The target was the SWIRM domain of possible lysine-specific histone demethylase 1 from Drosophila melanogaster.

Target sequence: QEGAVFQSRLPFNKMTPNEEACFPDISRSGILGHRVFLNIRNSLLHMWVDNPKIQLSFEIALKNLPPPFDSEPSLVRRVHSFLERHGFINFGIFKRLKPI

Starting nanobody binder: EVQLVESGGGLVQPGGSLRLSCAASGRLSRFFLLAWYRQAPGKGRELVAGIDFLGETFYADSVKGRFTISRDNAKNTLYLQMNSLRPEDTAVYYCAASNLRGGDFDPGDLSNVDYWGQGTLVTVSS

The two are predicted to dock like this:
Amino acid sequence: QEGAVFQSRLPFNKMTPNEEACFPDISRSGILGHRVFLNIRNSLLHMWVDNPKIQLSFEIALKNLPPPFDSEPSLVRRVHSFLERHGFINFGIFKRLKPI
Amino acid sequence: EVQLVESGGGLVQPGGSLRLSCAASGRLSRFFLLAWYRQAPGKGRELVAGIDFLGETFYADSVKGRFTISRDNAKNTLYLQMNSLRPEDTAVYYCAASNLRGGDFDPGDLSNVDYWGQGTLVTVSS
């Protein structure tokens, strides 16, 4: 029930401790790896916020990312799964329906 | 499979200028990092300049202020403008393209380069 307001407050230009723990390979990399992660993460958050009534699937997310991200679908899938699992995207579309 | 082909190398006097070009068989926009490296006789291959997918550039200290990396996505070409050339700039210059590798993304680590060009010789002598 915490809305997108809390989850959309991820720092724009820094990885959080939880992100570093889930992407230890990225947290060990140089500034270019961090910029790649943040660009993907912020782009997916933006896509979700722009259309919060429709599931942002991995396939749609990848299709709407510009090159070079279509060359690294594995990383995009990892970031999408992280955001979805932690409730940053795709929340509220699967509300439980009450019996009629 | 991507092929990278350098051109523009040659003999130039100290203080002169050259512009290197790198043409690609595939789209250069697919790569996270494009770079120029060089290898002088008897030395290791070293980074000269790079440009990332956001257009941010970086340079070896020895070439800052003299060399400019750029790319033209419409022409699918990477460039290196070399000004104020010195004899120590004599080397074979290589175009390079890299994708992101999980956990190991350092332009100084040559194993991170996915594609190399054949090289173009630049000789700076009087």

All structures and binding effects were computed rather than measured, and may be mistaken.

The first mutant had asparagine in place of Leu100, a binder CDR3 residue that rested against target Val36. Relative to the parent sequence, it was predicted to bind worse. It could not be placed reliably on the target, perhaps because a polar amide suited the hydrophobic valine poorly.

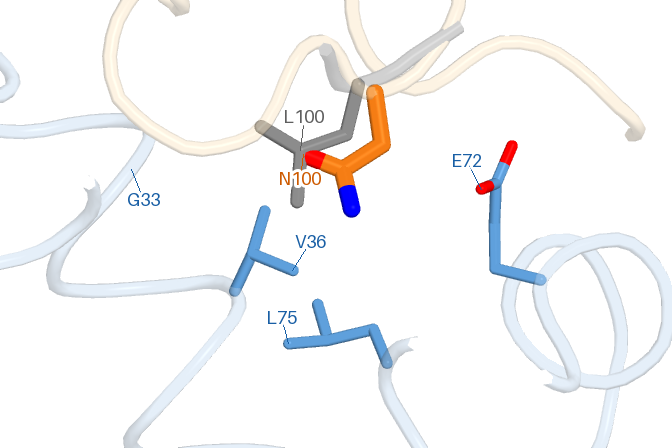
Asparagine (new side chain, orange) in place of Leu100 (old, gray), with target Gly33, Val36, Glu72 and Leu75 in blue. Dashes in these pictures mark polar contacts in a single prediction; the discussion ignores those that don't recur across predictions.

Next came isoleucine in place of Phe105, which lay against target Leu32 from CDR3. This mutant was modelled to engage about as strongly as the parent sequence, which was retained. Isoleucine kept the contact, suggesting that an aromatic ring was dispensable here.

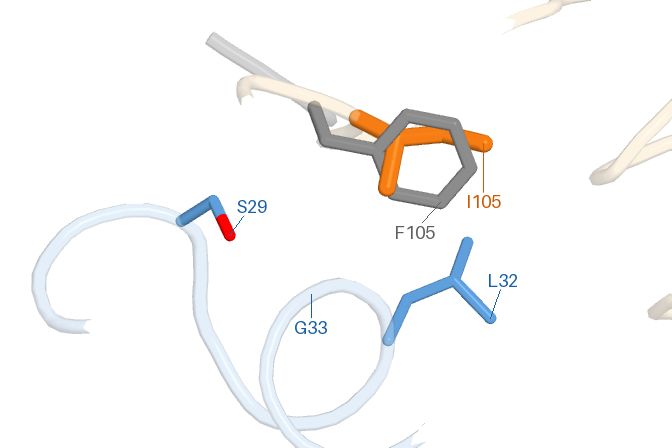
Isoleucine in place of Phe105, with target Ser29, Leu32 and Gly33.

Lysine was put in place of Gly103, a CDR3 residue that grazed target Asp25. Expected affinity was about the same, and glycine stayed. The lysine only brushed target Ser29, apparently finding no partner for its charge.

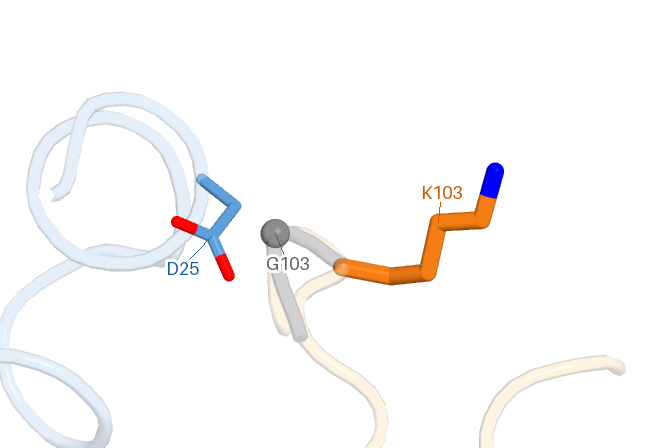
Lysine in place of Gly103, with target Asp25.

In CDR1, isoleucine went in place of Phe31, which lightly touched target Pro68. The computed effect was reduced engagement compared with the parent sequence. No dependable binding geometry emerged, and so faint an original contact did not explain the loss.

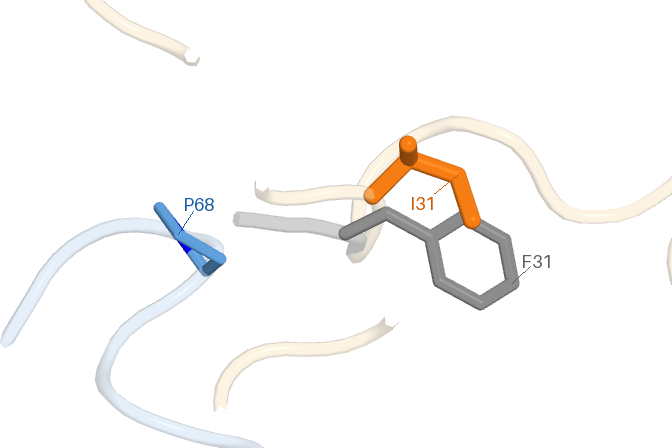
Isoleucine in place of Phe31, with target Pro68.

Another mutant had lysine in place of Asn99, which skirted target Ser71 and Glu72 from CDR3. It was predicted to bind more loosely than the parent sequence. Lysine can pair with glutamate, but the modelled complex was too uncertain to show why it failed to help.

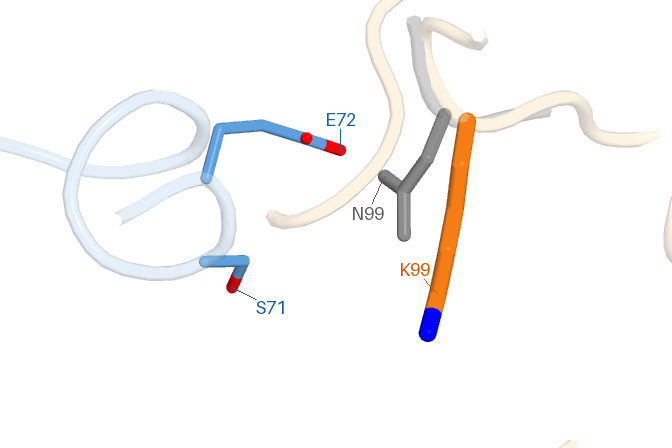
Lysine in place of Asn99, with target Ser71 and Glu72.

Phenylalanine was tried in place of Arg30, a CDR1 residue at the fringe of target Pro67, Pro68 and Ser71. Relative to the parent sequence, predicted binding was far worse. The binder's placement became unreliable; possibly this edge position suited a flexible, charged side chain better than a hydrophobic ring.

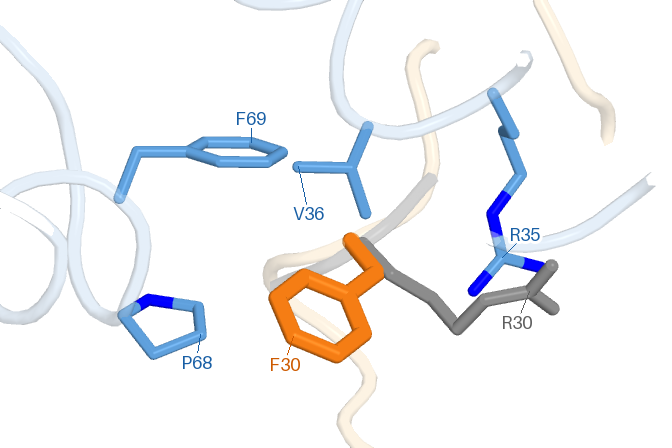
Phenylalanine in place of Arg30, with the old binder overlaid on the new pose beside target Arg35, Val36, Pro68 and Phe69.

Serine went in place of Asp104, a CDR3 residue without lasting target contact. The mutant was modelled to engage more strongly and became the parent sequence. Serine merely brushed target Ser29, so the benefit may have come from removing a negative charge near target Asp25, one helical turn away.

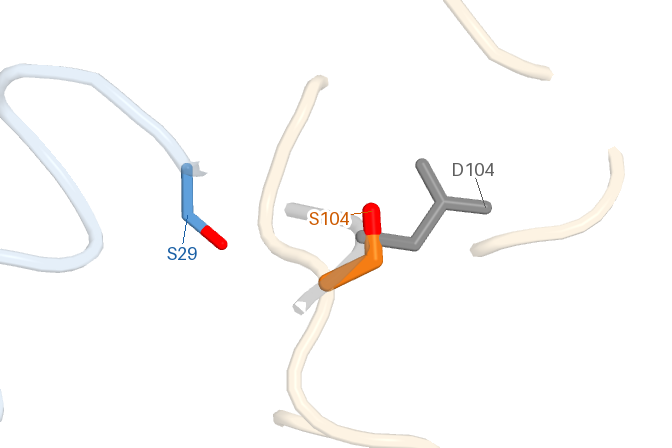
Serine in place of Asp104, with target Ser29.

The next mutant combined methionine in place of Leu54 and alanine in place of Thr57, both in CDR2, with threonine in place of Asn112 in CDR3. Only Leu54 had steadily touched the target, at Arg35. Carrying all three, the binder was expected to be slightly stronger, and it became the parent sequence. Flexible methionine kept the arginine contact while the other two stayed off the target, but no single mutation could be credited.

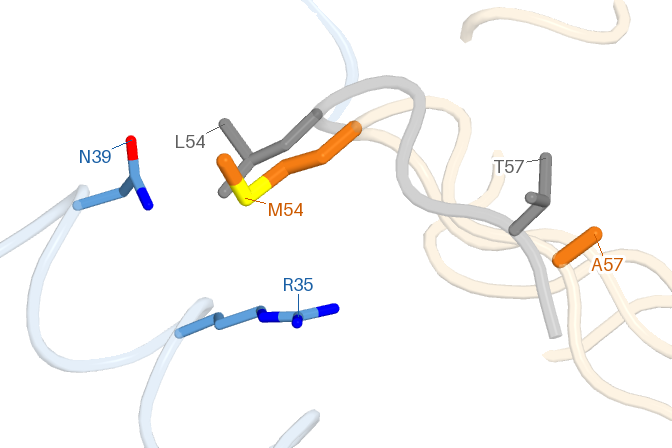
Methionine in place of Leu54 and alanine in place of Thr57, with target Arg35 and Asn39.

Isoleucine in place of Leu33 in CDR1 was combined with tyrosine in place of Arg101 and aspartate in place of Ser104 in CDR3. Leu33 had contacted target Leu32, Arg101 had no regular partner, and Ser104 had grazed target Asp25 and Ser29. Computed engagement fell below that of the parent sequence. The binder sat differently: Ile33 met target Phe12, Tyr101 lay along target Asn39, Asn42, Ser43 and His46, and Asp104 formed a salt bridge with target Arg35. These contacts apparently did not compensate for leaving the earlier arrangement.

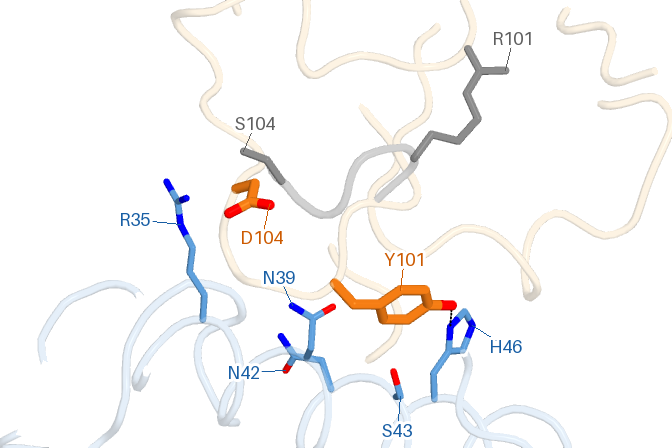
Tyrosine in place of Arg101 and aspartate in place of Ser104, with the old binder overlaid on the new pose beside target Arg35, Asn39, Asn42, Ser43 and His46.

Asparagine was put in place of Ser98, a CDR3 residue with no persistent target contact. The mutant was predicted to bind far more tightly and became the parent sequence. Asn98 also stayed off the target, but binder Phe32 reached target Leu75 and binder Arg101 formed a salt bridge with target Glu72, while binder Asp52 left target Leu32. The effect was probably indirect, perhaps through the shape of the loop.

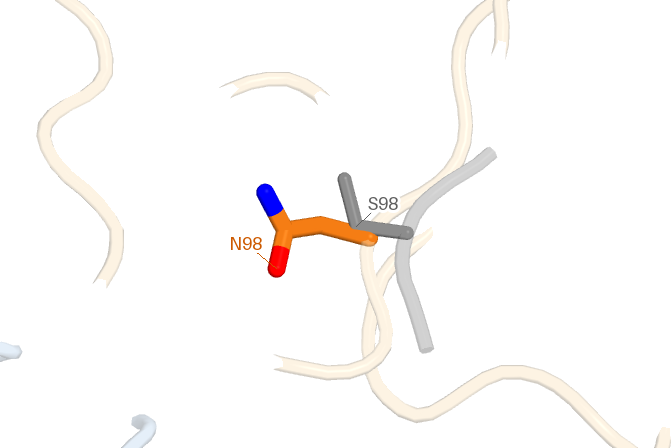
Asparagine in place of Ser98, with no target residue near enough to draw.

Glutamine in place of Asp52 in CDR2 came with tyrosine in place of Asn99 and glutamate in place of Phe105. Asp52 had formed a salt bridge with target Arg35, Asn99 had hydrogen-bonded to target Glu72, and Phe105 had touched target Leu32 while its backbone bonded to target Ser29. Relative to the parent sequence, predicted binding was far worse. No trustworthy arrangement emerged. Losing a charge pair or setting a charge beside leucine could have contributed, but the mutations were not separated.

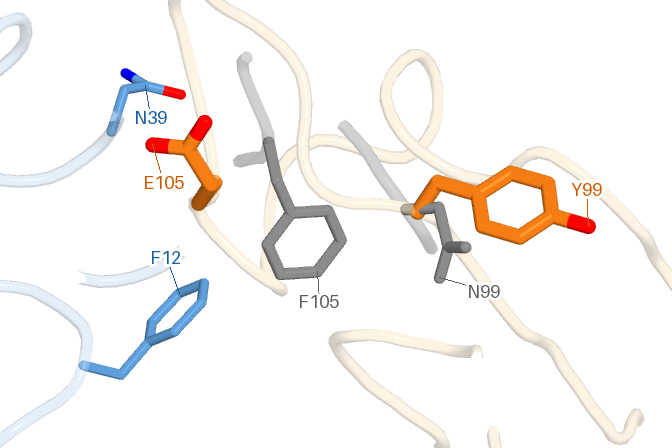
Glutamate in place of Phe105 and tyrosine in place of Asn99, with the old binder overlaid on the new pose beside target Phe12 and Asn39.

Proline went in place of Leu100, which now nestled against target Ile26 and Val36. This mutant was modelled to engage far less strongly than the parent sequence. Proline touched target Glu72 instead, and binder Asn99 lost its hydrogen bond to that residue. As with asparagine, leucine's hydrophobic reach was probably missed, and proline may also have distorted the loop.

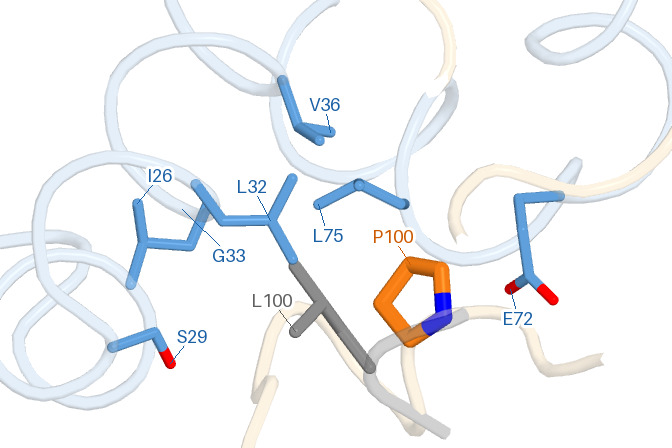
Proline in place of Leu100, with target residues including Ile26, Val36 and Glu72.

Isoleucine was tried in place of Phe32, whose ring extended from CDR1 to target Val36, Pro68, Phe69, Glu72 and Leu75. The binder was expected to be far weaker than the parent sequence. Isoleucine reached only target Leu32, Val36 and Pro68, suggesting that the smaller, branched side chain could not span the patch.

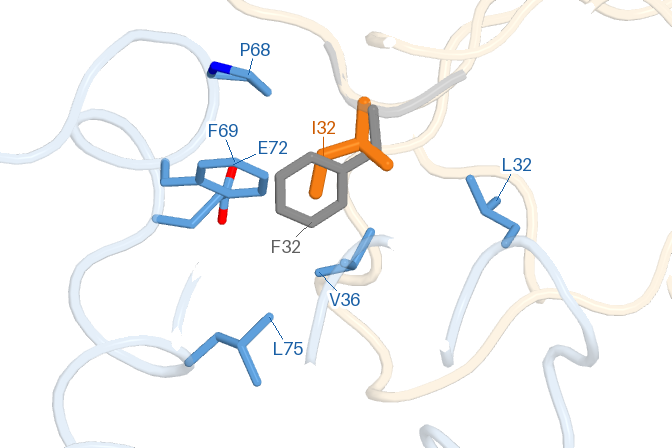
Isoleucine in place of Phe32, with target Leu32, Val36, Pro68, Phe69, Glu72 and Leu75.

Tyrosine in place of Phe32 added a hydroxyl to the ring on that same patch. The computed effect was reduced engagement compared with the parent sequence. Tyrosine kept the ring's contacts except target Leu75, while binder Phe53 lost target Asn39. The ring probably limited the damage, but the hydroxyl seemed ill suited to these largely nonpolar surroundings.

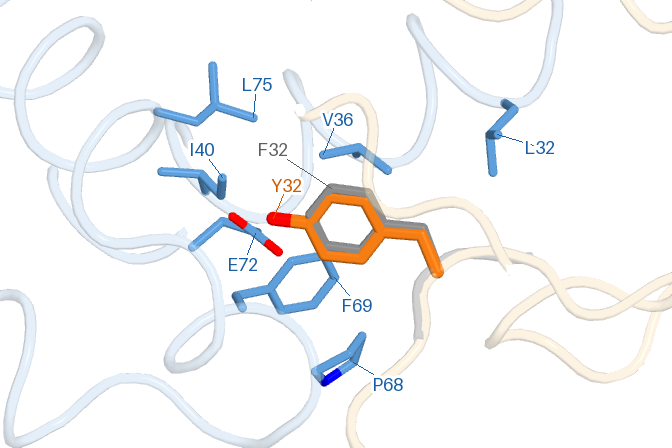
Tyrosine in place of Phe32, with target residues including Val36, Pro68, Phe69 and Leu75.

Tyrosine was then put in place of Met54, which lay along target Arg35. The mutant was predicted to bind far more loosely than the parent sequence. Tyrosine kept that contact and hydrogen-bonded to target Asn39, but binder Phe53 lost Asn39 and binder Phe105 lost target Leu32. The ring may have unsettled packing that leucine and methionine allowed.

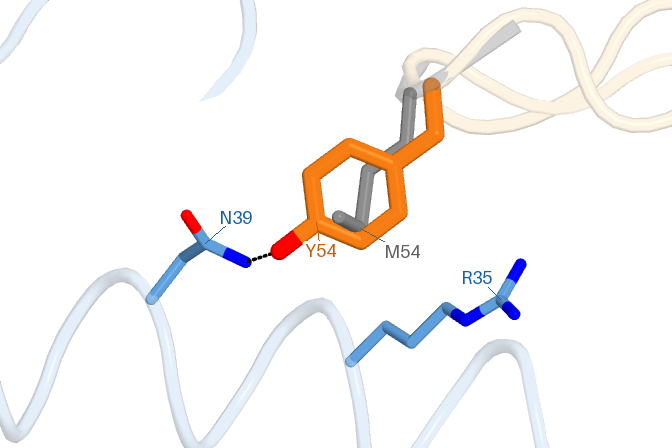
Tyrosine in place of Met54, with target Arg35 and Asn39.

Another mutant combined leucine in place of Met54, proline in place of Leu100 and aspartate in place of Ser104. Met54 had contacted target Arg35, Leu100 target Ile26 and Val36, and Ser104 target Asp25. Relative to the parent sequence, predicted binding was far worse. The complex could not be modelled with confidence. Proline, damaging on its own, was a likely contributor, and the aspartate may have repelled target Asp25.

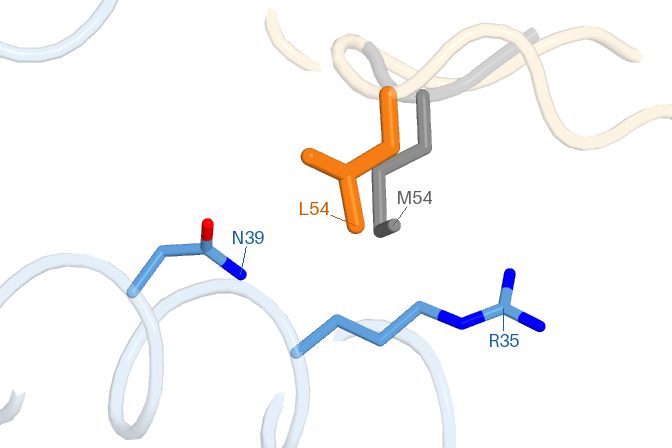
Leucine in place of Met54, with target Arg35 and Asn39.

The best design carried Met54, Ala57, Asn98, Ser104 and Thr112. Its interface was modelled confidently, and it was predicted to bind far better than the starting nanobody.

Final sequence: EVQLVESGGGLVQPGGSLRLSCAASGRLSRFFLLAWYRQAPGKGRELVAGIDFMGEAFYADSVKGRFTISRDNAKNTLYLQMNSLRPEDTAVYYCAANNLRGGSFDPGDLSTVDYWGQGTLVTVSS

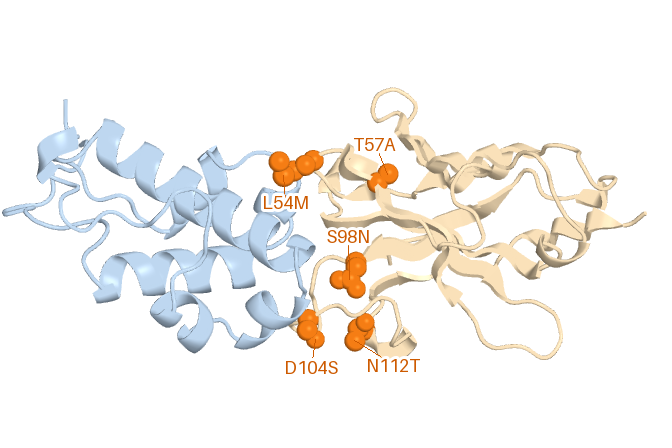
The final complex, with the target pale blue, the binder pale orange and the mutated side chains as orange spheres.

The predictions favored hydrophobic coverage around target Val36, Pro68 and Phe69, supplied by binder Phe32 and Phe53, with Leu100 spanning target Val36 and Ile26. Target Leu32 was covered by binder Leu33 and a hydrophobic residue at position 105, where isoleucine also served. Complementary charges flanked this core: binder Asp52 paired with target Arg35, beside a nonaromatic, hydrophobic residue at binder position 54, and binder Arg101 paired with target Glu72, supported by binder Asn99. In CDR3, the predictions also favored asparagine at position 98 and serine over aspartate at 104. They disfavored isoleucine or tyrosine at binder position 32, asparagine or proline at 100, tyrosine at 54, and the replacements tried for Arg30, Phe31 and Asn99, however slight those residues' starting contacts appeared.